Side-chain substitutions in a minibinder against an Actinomadura dehydratase

The target was a putative pterin-4-alpha-carbinolamine dehydratase from Actinomadura.

Target sequence: MSLRTPLDAGQVAERLAATGWAGDTREIHRTFAVEYDDAMRIVAEVAVAAIELEHRPDIDIRWDRLRFSMTTHTAGDVVTELDFATAERINAIAAKHGAEPV

Starting binder sequence: GLTASYRFRPIEGPPLYEGWVDPAEYPYVVVWELEVRDGERPFRLVLRFAAKDEEELAALERNPELLSRFLDEAFARYLARKAAEAQ

A model of the two together, with the target as the first chain:
């Protein structure tokens, strides 16, 4: 099964619950509370992860909040296993730097 | 192999944050593009920064220097790991 195969609503709901991410079959996202310097460390490590996974999140920063969001454009702007693989890597990186999911 | 280059290009304009931040509270948005290459395929990440006032906006002027330092550290570790795997 390709990592870019679309997930159905039940699969997405299960993976959202498992990862702590929010969203639907079109997009998933999560926001972290973290100090700005640590947010930049997380972004740098996420950039490496994005290269390794060949998949990139959208990254939104305000001073004390770091938000990631993802969809798989090449699958028709729908959520796939690759989005959740990336989300799991982001969770691990964020936790390493003390970011609190909000 | 992997190479990285960093291009930060601020863009003035209204906030682009749909549903995440209130543009009345965060009227300043800076959009920076980070370009990373792995062989022939460039890999672009778009970073959107929202700021509530000019003090926060001025602090964002340090983003290229700060993020570049952390990217260099992260890529150095990544490249060392790749070299070790090739042994």
């Amino acid at each position: 099964m390709s990592l870019r195969t679309p997930l159905d609503a039940g699969q997405v709901a299960e993976r959202l619950a498992a990862t702590g991410w929010a969203g639907d079959t079109r997009e998933i996202h999560r926001t972290f509370a973290v100090e700005y310097d640590d947010a930049m460390r997380i972004v740098a490590e996420v950039a490496v992860a994005a290269i390794e996974l060949e998949h990139r999140p959208d990254i939104d920063i305000r001073w004390d909040r770091l938000r990631f969001s993802m969809t798989t454009h090449t699958a028709g702007d729908v959520v796939t296993e690759l989005d959740f693989a990336t989300a799991e890597r982001i969770n691990a990186i964020a936790a390493k730097h003390g970011a609190e999911p909000v | 192999g992997l190479t990285a280059s960093y291009r930060f290009r601020p863009i003035e304009g209204p906030p682009l944050y749909e549903g995440w931040v209130d543009p009345a509270e965060y009227p300043y948005v800076v959009v920076w593009e980070l370009e990373v290459r792995d062989g022939e395929r460039p890999f672009r990440l778009v970073l959107r920064f929202a700021a509530k006032d000019e003090e926060e906006l001025a602090a964002l002027e340090r983003n290229p220097e700060l993020l570049s330092r952390f990217l260099d550290e992260a890529f150095a570790r990544y490249l060392a790991r790749k070299a070790a795997e090739a042994q």

Every structure described here, and every gain, loss or lack of change in binding, was computed rather than measured.

Trial 1 made Y17K and L67V in the starting binder, the first reference, and the variant was predicted to bind about as well as before. In a binder loop, Y17 had rested against target D60, whereas the lysine formed salt bridges with target E27 and D58 and touched target R67. In the binder's helix, the shorter valine at 67 kept target M40 but no longer reached target V43. A gain may have offset a loss, or neither may have mattered much. The reference stayed the same.

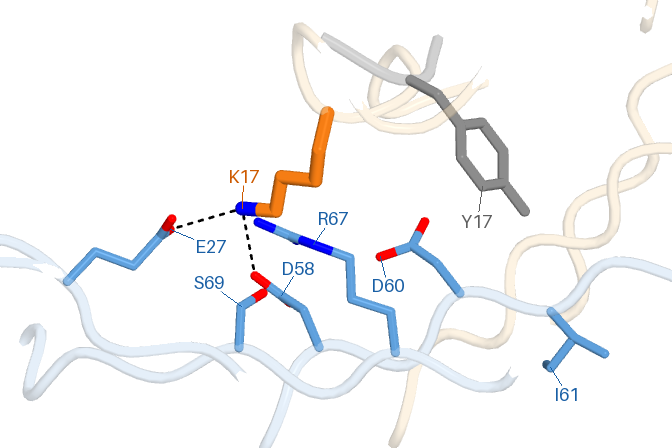
Y17K near target E27, D58, D60 and R67, with the old side chain in gray, the new one in orange and target residues in blue. Each close-up shows one of several predicted models, with close polar atoms joined by dashes; a bond that most other predictions lack is treated as absent in the text.

Trial 2 evaluated R48K, which neither helped nor hurt predicted binding. Position 48 lay in the binder's third strand and made backbone hydrogen bonds with I59 and I61 of a target strand. Lysine preserved those bonds and still lay against target D60, but lost arginine's salt bridge to it, suggesting that this charge pair contributed little. The substitution was not kept.

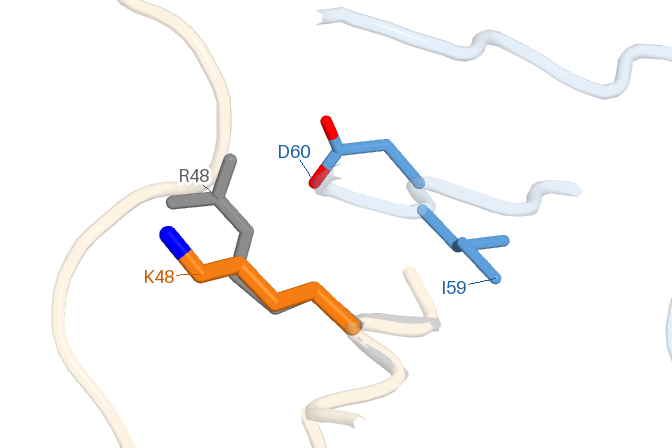
R48K beside target I59 and D60.

Under F75L, in trial 3, the predicted affinity rose. From the binder's helix, phenylalanine had contacted V48 and I51 on a target helix, while leucine contacted only V48. The smaller, more flexible side chain may have fitted this hydrophobic surface more comfortably, though the contacts alone did not explain the gain. This variant became the reference.

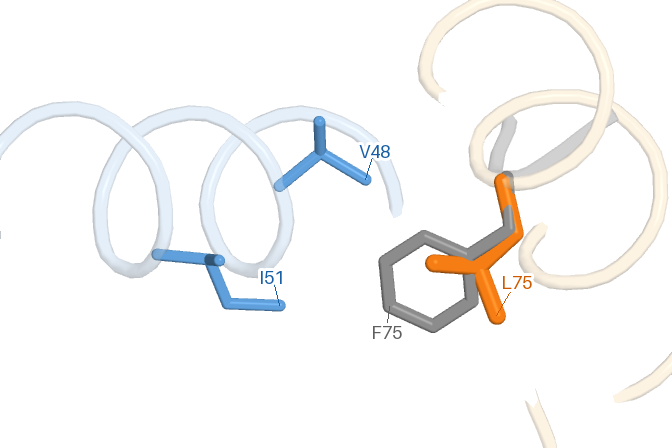
F75L with target V48 and I51.

Following Y17F in trial 4, the modelled complex showed impaired binding. In the reference, binder Y17 leaned on target R67, but phenylalanine, which lacks only the hydroxyl, found no stable contact. Elsewhere, binder R77 came close to target K96, another positive charge. Either the loosened loop contact or that repulsion could have contributed, and the reference kept its tyrosine.

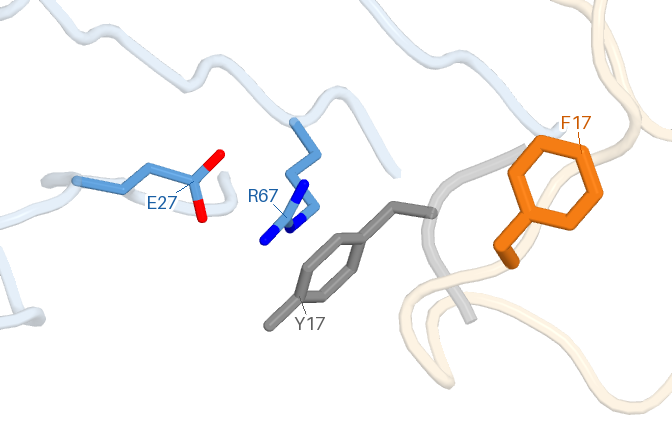
Y17F near target E27 and R67.

With R44L and L60Y in trial 5, the binder ended up with about the same predicted binding. Binder R44, in the third strand, had only grazed target R56, and the leucine hydrogen-bonded to it through the backbone. In the helix, tyrosine at 60 retained leucine's contact with target Y36 and also reached target W63, bonding to its backbone. Binder V21 gained contact with target R62, while binder L66 lost target D37. The new interactions brought no net benefit, and neither substitution was carried forward.

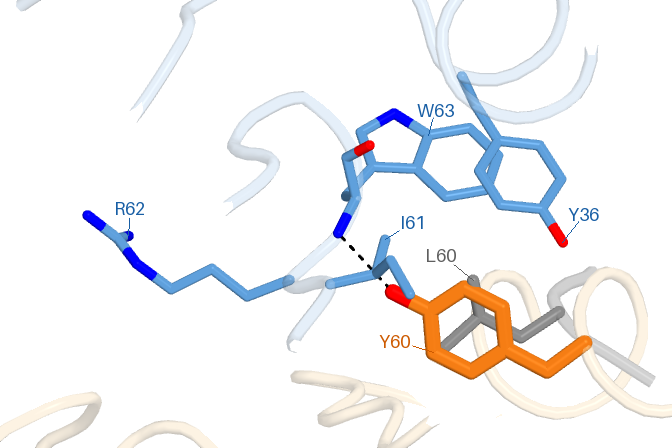
L60Y among target Y36, I61, R62 and W63.

Trial 6 tested V21N, F70G and L71E, which together hurt predicted binding severely. On the binder's helix, F70 had covered target M40 and R41, whereas glycine merely brushed target A44. Glutamate at 71 still met target A44, but placed a charge where leucine had offered a nonpolar surface. Loop position 21 lost its faint contact with target R62. Binder L66 and L75 also parted from target Y36 and V48, respectively, although binder Y17 picked up target D60.

A disrupted hydrophobic helix face was a plausible cause, especially since glycine tends to destabilize helices, but no single substitution could be blamed. The reference was unchanged.

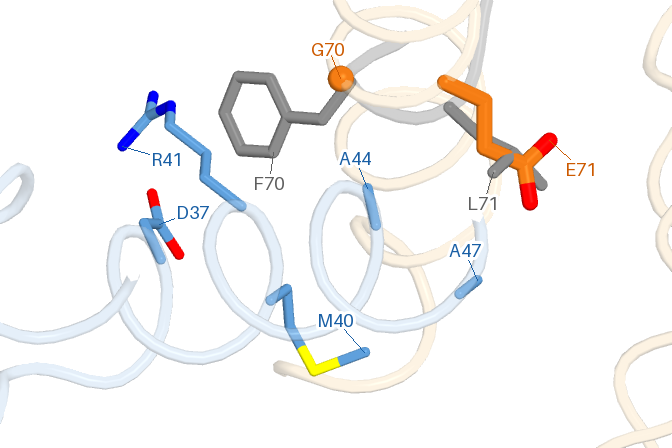
F70G and L71E opposite target M40, R41 and A44.

Under Y17P and F43Q, in trial 7, the computed affinity moved upward. Proline at 17 kept the loop against target R67 and added target D60. In the third strand, F43 had contacted target A50, I51 and R56, while glutamine lay against target A50 and E54. Further along that strand, binder L45 reached target P57 and binder V46 made a backbone hydrogen bond with target I59. Binder V36 also met target A47.

Proline may have steadied the loop, and glutamine may have suited the polar spot where the target's helix gave way to a loop. Their effects could not be separated, and both entered the new reference.

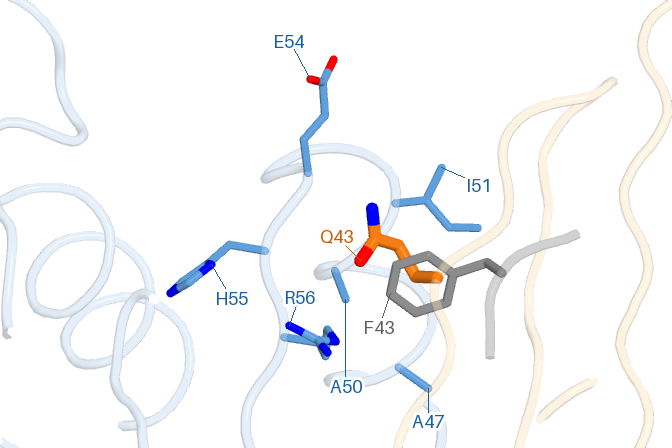
F43Q near target A50, I51, E54 and R56.

Following W20N, V46Y and E56V in trial 8, the complex showed far weaker predicted binding. The large ring of binder loop residue W20 had spread across target D60, I61, R62, R65 and R67, and asparagine reached only R67. Tyrosine at strand position 46 preserved the backbone bond to target I59, while valine at helix position 56 kept just a trace of glutamate's contact with target W63. Binder P17, L45 and A59 also lost contacts, though binder V21 gained target R62. Losing tryptophan's broad surface was a likely contributor, but it was not tested alone. The variant was set aside.

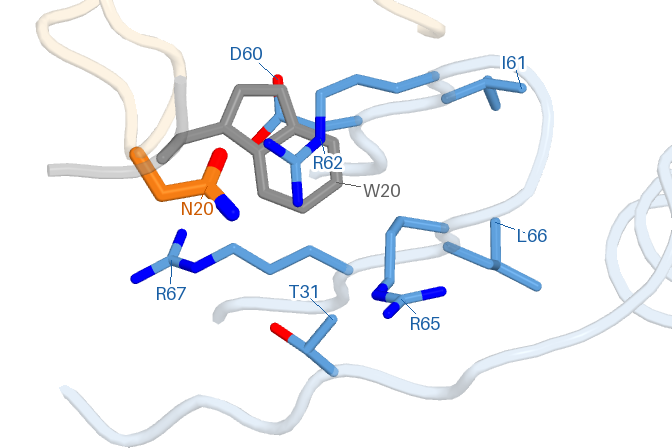
W20N with target D60, I61, R62, R65 and R67.

As for W20Q, R44W and R48W in trial 9, the binder was predicted to bind far worse. Glutamine at 20 made a backbone hydrogen bond to target R62 and both touched and hydrogen-bonded to target R67, yet covered much less than tryptophan had. The new tryptophans at 44 and 48 kept the strand's backbone bonds, with W48 lying against target D58 in place of the salt bridge to target D60. Binder P17 came away from the target, and binder E73 lost its salt bridge to target R41.

Both variants lacking W20 had thus fared badly, suggesting that a smaller polar group could not replace the ring, although each carried other substitutions. The reference stood.

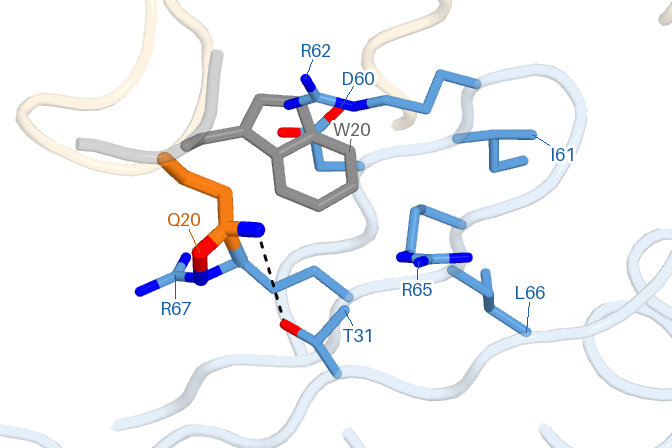
W20Q with target D60, I61, R62, R65 and R67.

Trial 10 evaluated D38I, L60A and N63A, which together helped predicted binding. In the binder's second strand, D38 had hardly reached target I51, and isoleucine settled against it, giving a hydrophobic residue a hydrophobic partner. In the helix, the alanines only skimmed target Y36, giving up the packing of L60 and the hydrogen bond of N63.

Elsewhere, binder W20 reached target T31, binder V21 met target R62, and binder Q43 bonded to the backbone of target A50, while binder V36, L45 and A59 lost contacts. The better match at target I51 was an appealing explanation, but the credit belonged to the set. All three substitutions passed into the new reference.

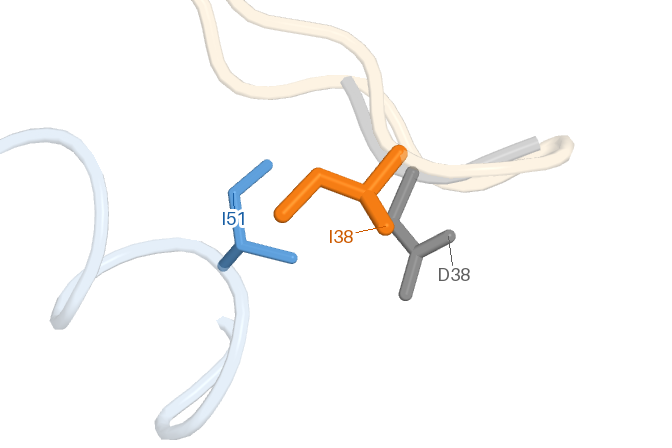
D38I beside target I51.

Under P10G, P42S and R77A, in trial 11, the predicted affinity did not move appreciably. Binder strand position 10 had no stable target contact with either residue, and strand position 42 stayed at the fringe of target I51. Alanine at helix position 77 removed a salt bridge to target E45, which binder A74 now touched. That salt bridge appeared dispensable, as solvent-exposed charge pairs often are. The reference was retained.

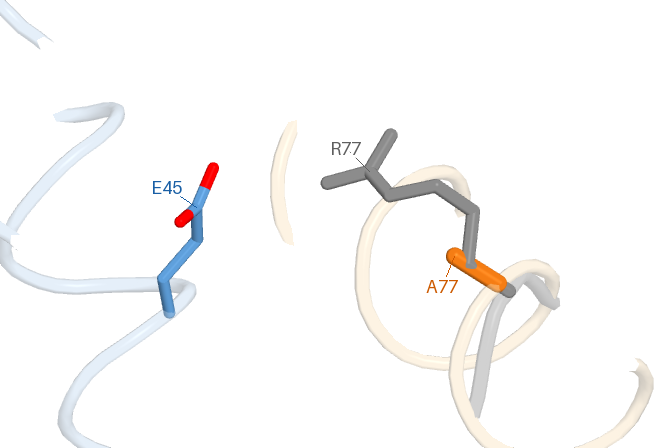
R77A near target E45.

Following A74E in trial 12, the modelled complex showed essentially unchanged binding. Alanine on the binder's helix had made only light contact with target A44, E45 and V48. Glutamate pressed more closely against target A44 and E45, but put its negative charge near that of E45, and binder R77 lost its salt bridge there. Closer packing and poorer electrostatics may have cancelled out. The substitution was dropped.

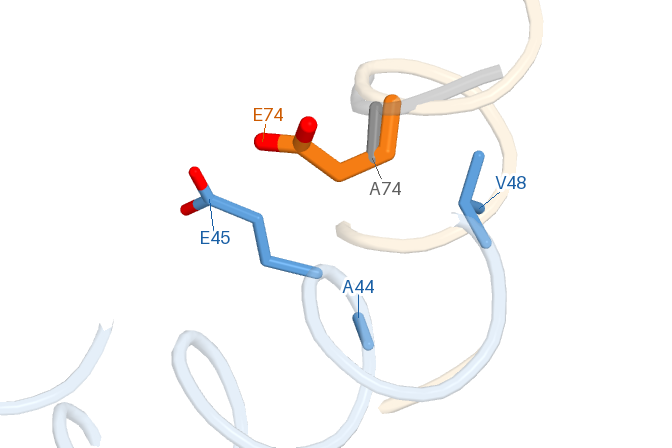
A74E opposite target A44, E45 and V48.

With R48I in trial 13, the binder was expected to bind about as well as the reference. Isoleucine lost all contact with target D60 but kept the backbone bonds to target I59 and I61. Binder V46 lost its own bond to target I59, while binder W20 gained a backbone bond to target R62. As with lysine earlier, the backbone at 48 seemed to matter more than the side chain. Arginine stayed in the reference.

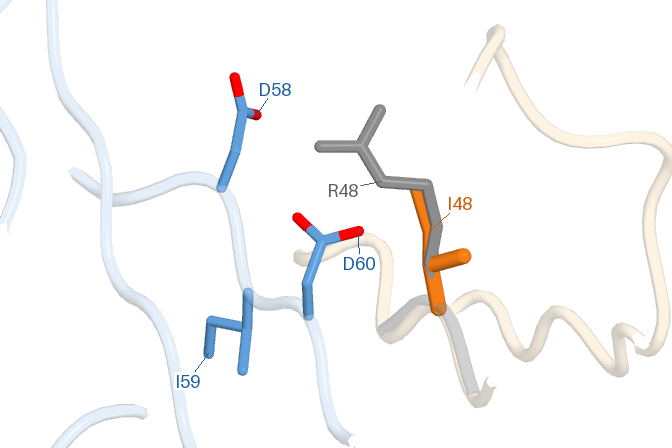
R48I alongside target D58, I59 and D60.

Trial 14 tested Y26D, which made no clear difference to computed binding. In a binder loop, Y26 had rested on target R62 and hydrogen-bonded to it. The shorter aspartate made no lasting contact despite its complementary charge, and binder R81 came near the like-charged target R89. The contacts did not explain why this cost so little. The reference remained as it was.

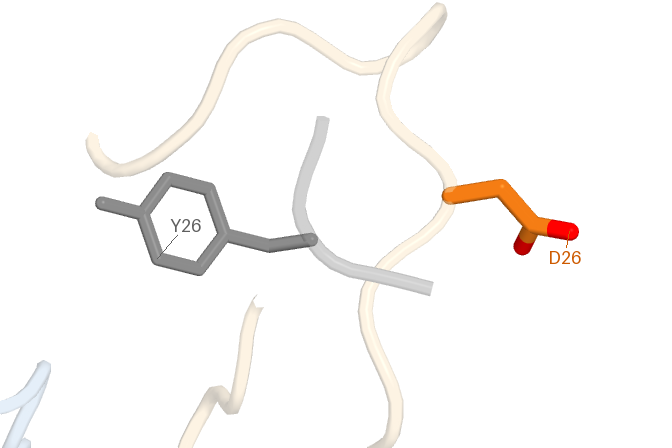
Y26D, with the old binder laid onto the new pose and no target residue close enough to be drawn.

Under I38H, in trial 15, the predicted affinity held steady. Histidine lay against target I51 as isoleucine had, so this binder strand position apparently did not require a purely aliphatic side chain. Binder Q43 lost its hydrogen bond to target A50 and its contacts with target I51 and R56, while binder V36, L45 and A74 gained contacts with target A47, P57 and E45, respectively. Isoleucine was retained.

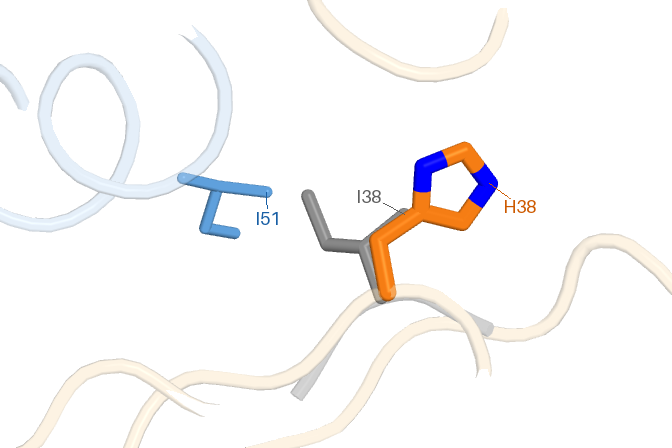
I38H beside target I51.

Following L45F and E56Q in trial 16, the complex showed much the same predicted binding. In the binder's third strand, phenylalanine kept leucine's contacts with target A47 and R56 and extended to target A50 and I51. Neighboring binder Q43 lost its hold on target A50 and traded packing against target R56 for a hydrogen bond, so the ring may simply have taken over surface already covered. Glutamine at helix position 56 met target W63 as glutamate had. Neither substitution was kept.

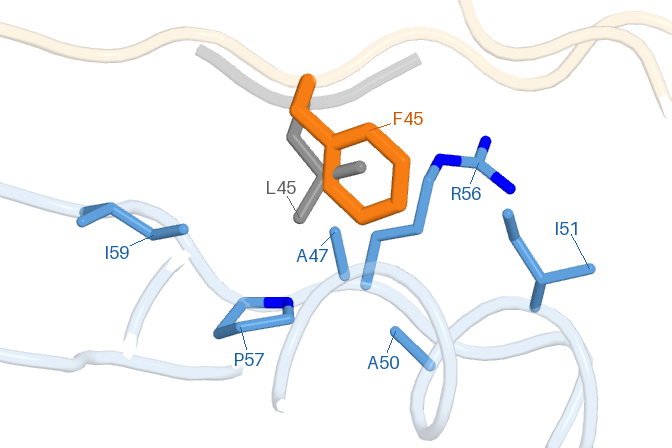
L45F among target A47, A50, I51 and R56.

The best design overall was the variant from trial 10, which carried Y17P, D38I, F43Q, L60A, N63A and F75L and was predicted to bind far better than the starting binder.

Final binder sequence: GLTASYRFRPIEGPPLPEGWVDPAEYPYVVVWELEVRIGERPQRLVLRFAAKDEEELAAAERAPELLSRFLDEALARYLARKAAEAQ

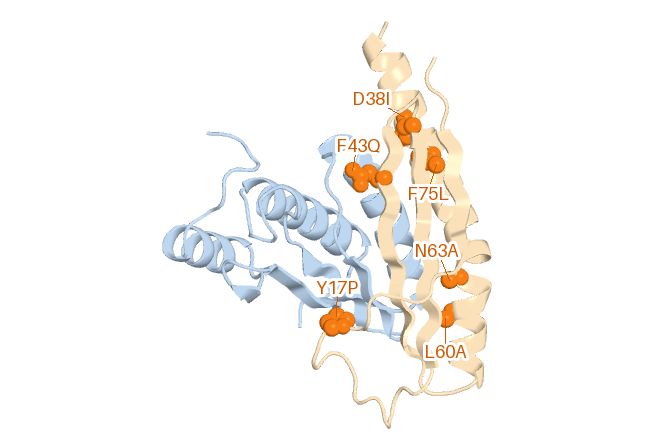
The whole final complex, with the target in pale blue, the binder in pale orange and the side chains that differ from the start as orange spheres.

The predictions favored a binder whose third strand paired with target I59 and I61 through the backbone at positions 46, 48 and 50. Around that pairing, hydrophobic binder residues L45, L47 and F49 in the strand, and L66, L67, F70, L71 and L75 in the helix, covered the target's helical face from Y36 to V48. Leucine was preferred to phenylalanine at 75, the only gain traced to a single substitution. In the binder's loop, the results pointed to a large aromatic at 20 and a residue at 17 that stayed against target R67, such as proline. As parts of combined substitutions, they also favored glutamine at binder position 43, alanines at 60 and 63, and a side chain at 38 able to lie against target I51, whether isoleucine or histidine.

The predictions argued against phenylalanine at binder position 17 and, with the caveat that these came alongside other substitutions, against smaller polar residues at 20, glycine at 70 and a charge at 71. The salt bridges from binder R48 and R77 and the hydrogen bond from binder Y26 could each be lost at little predicted cost. Overall, the models favored preserving backbone pairing and well-fitted nonpolar surfaces over adding individual polar contacts.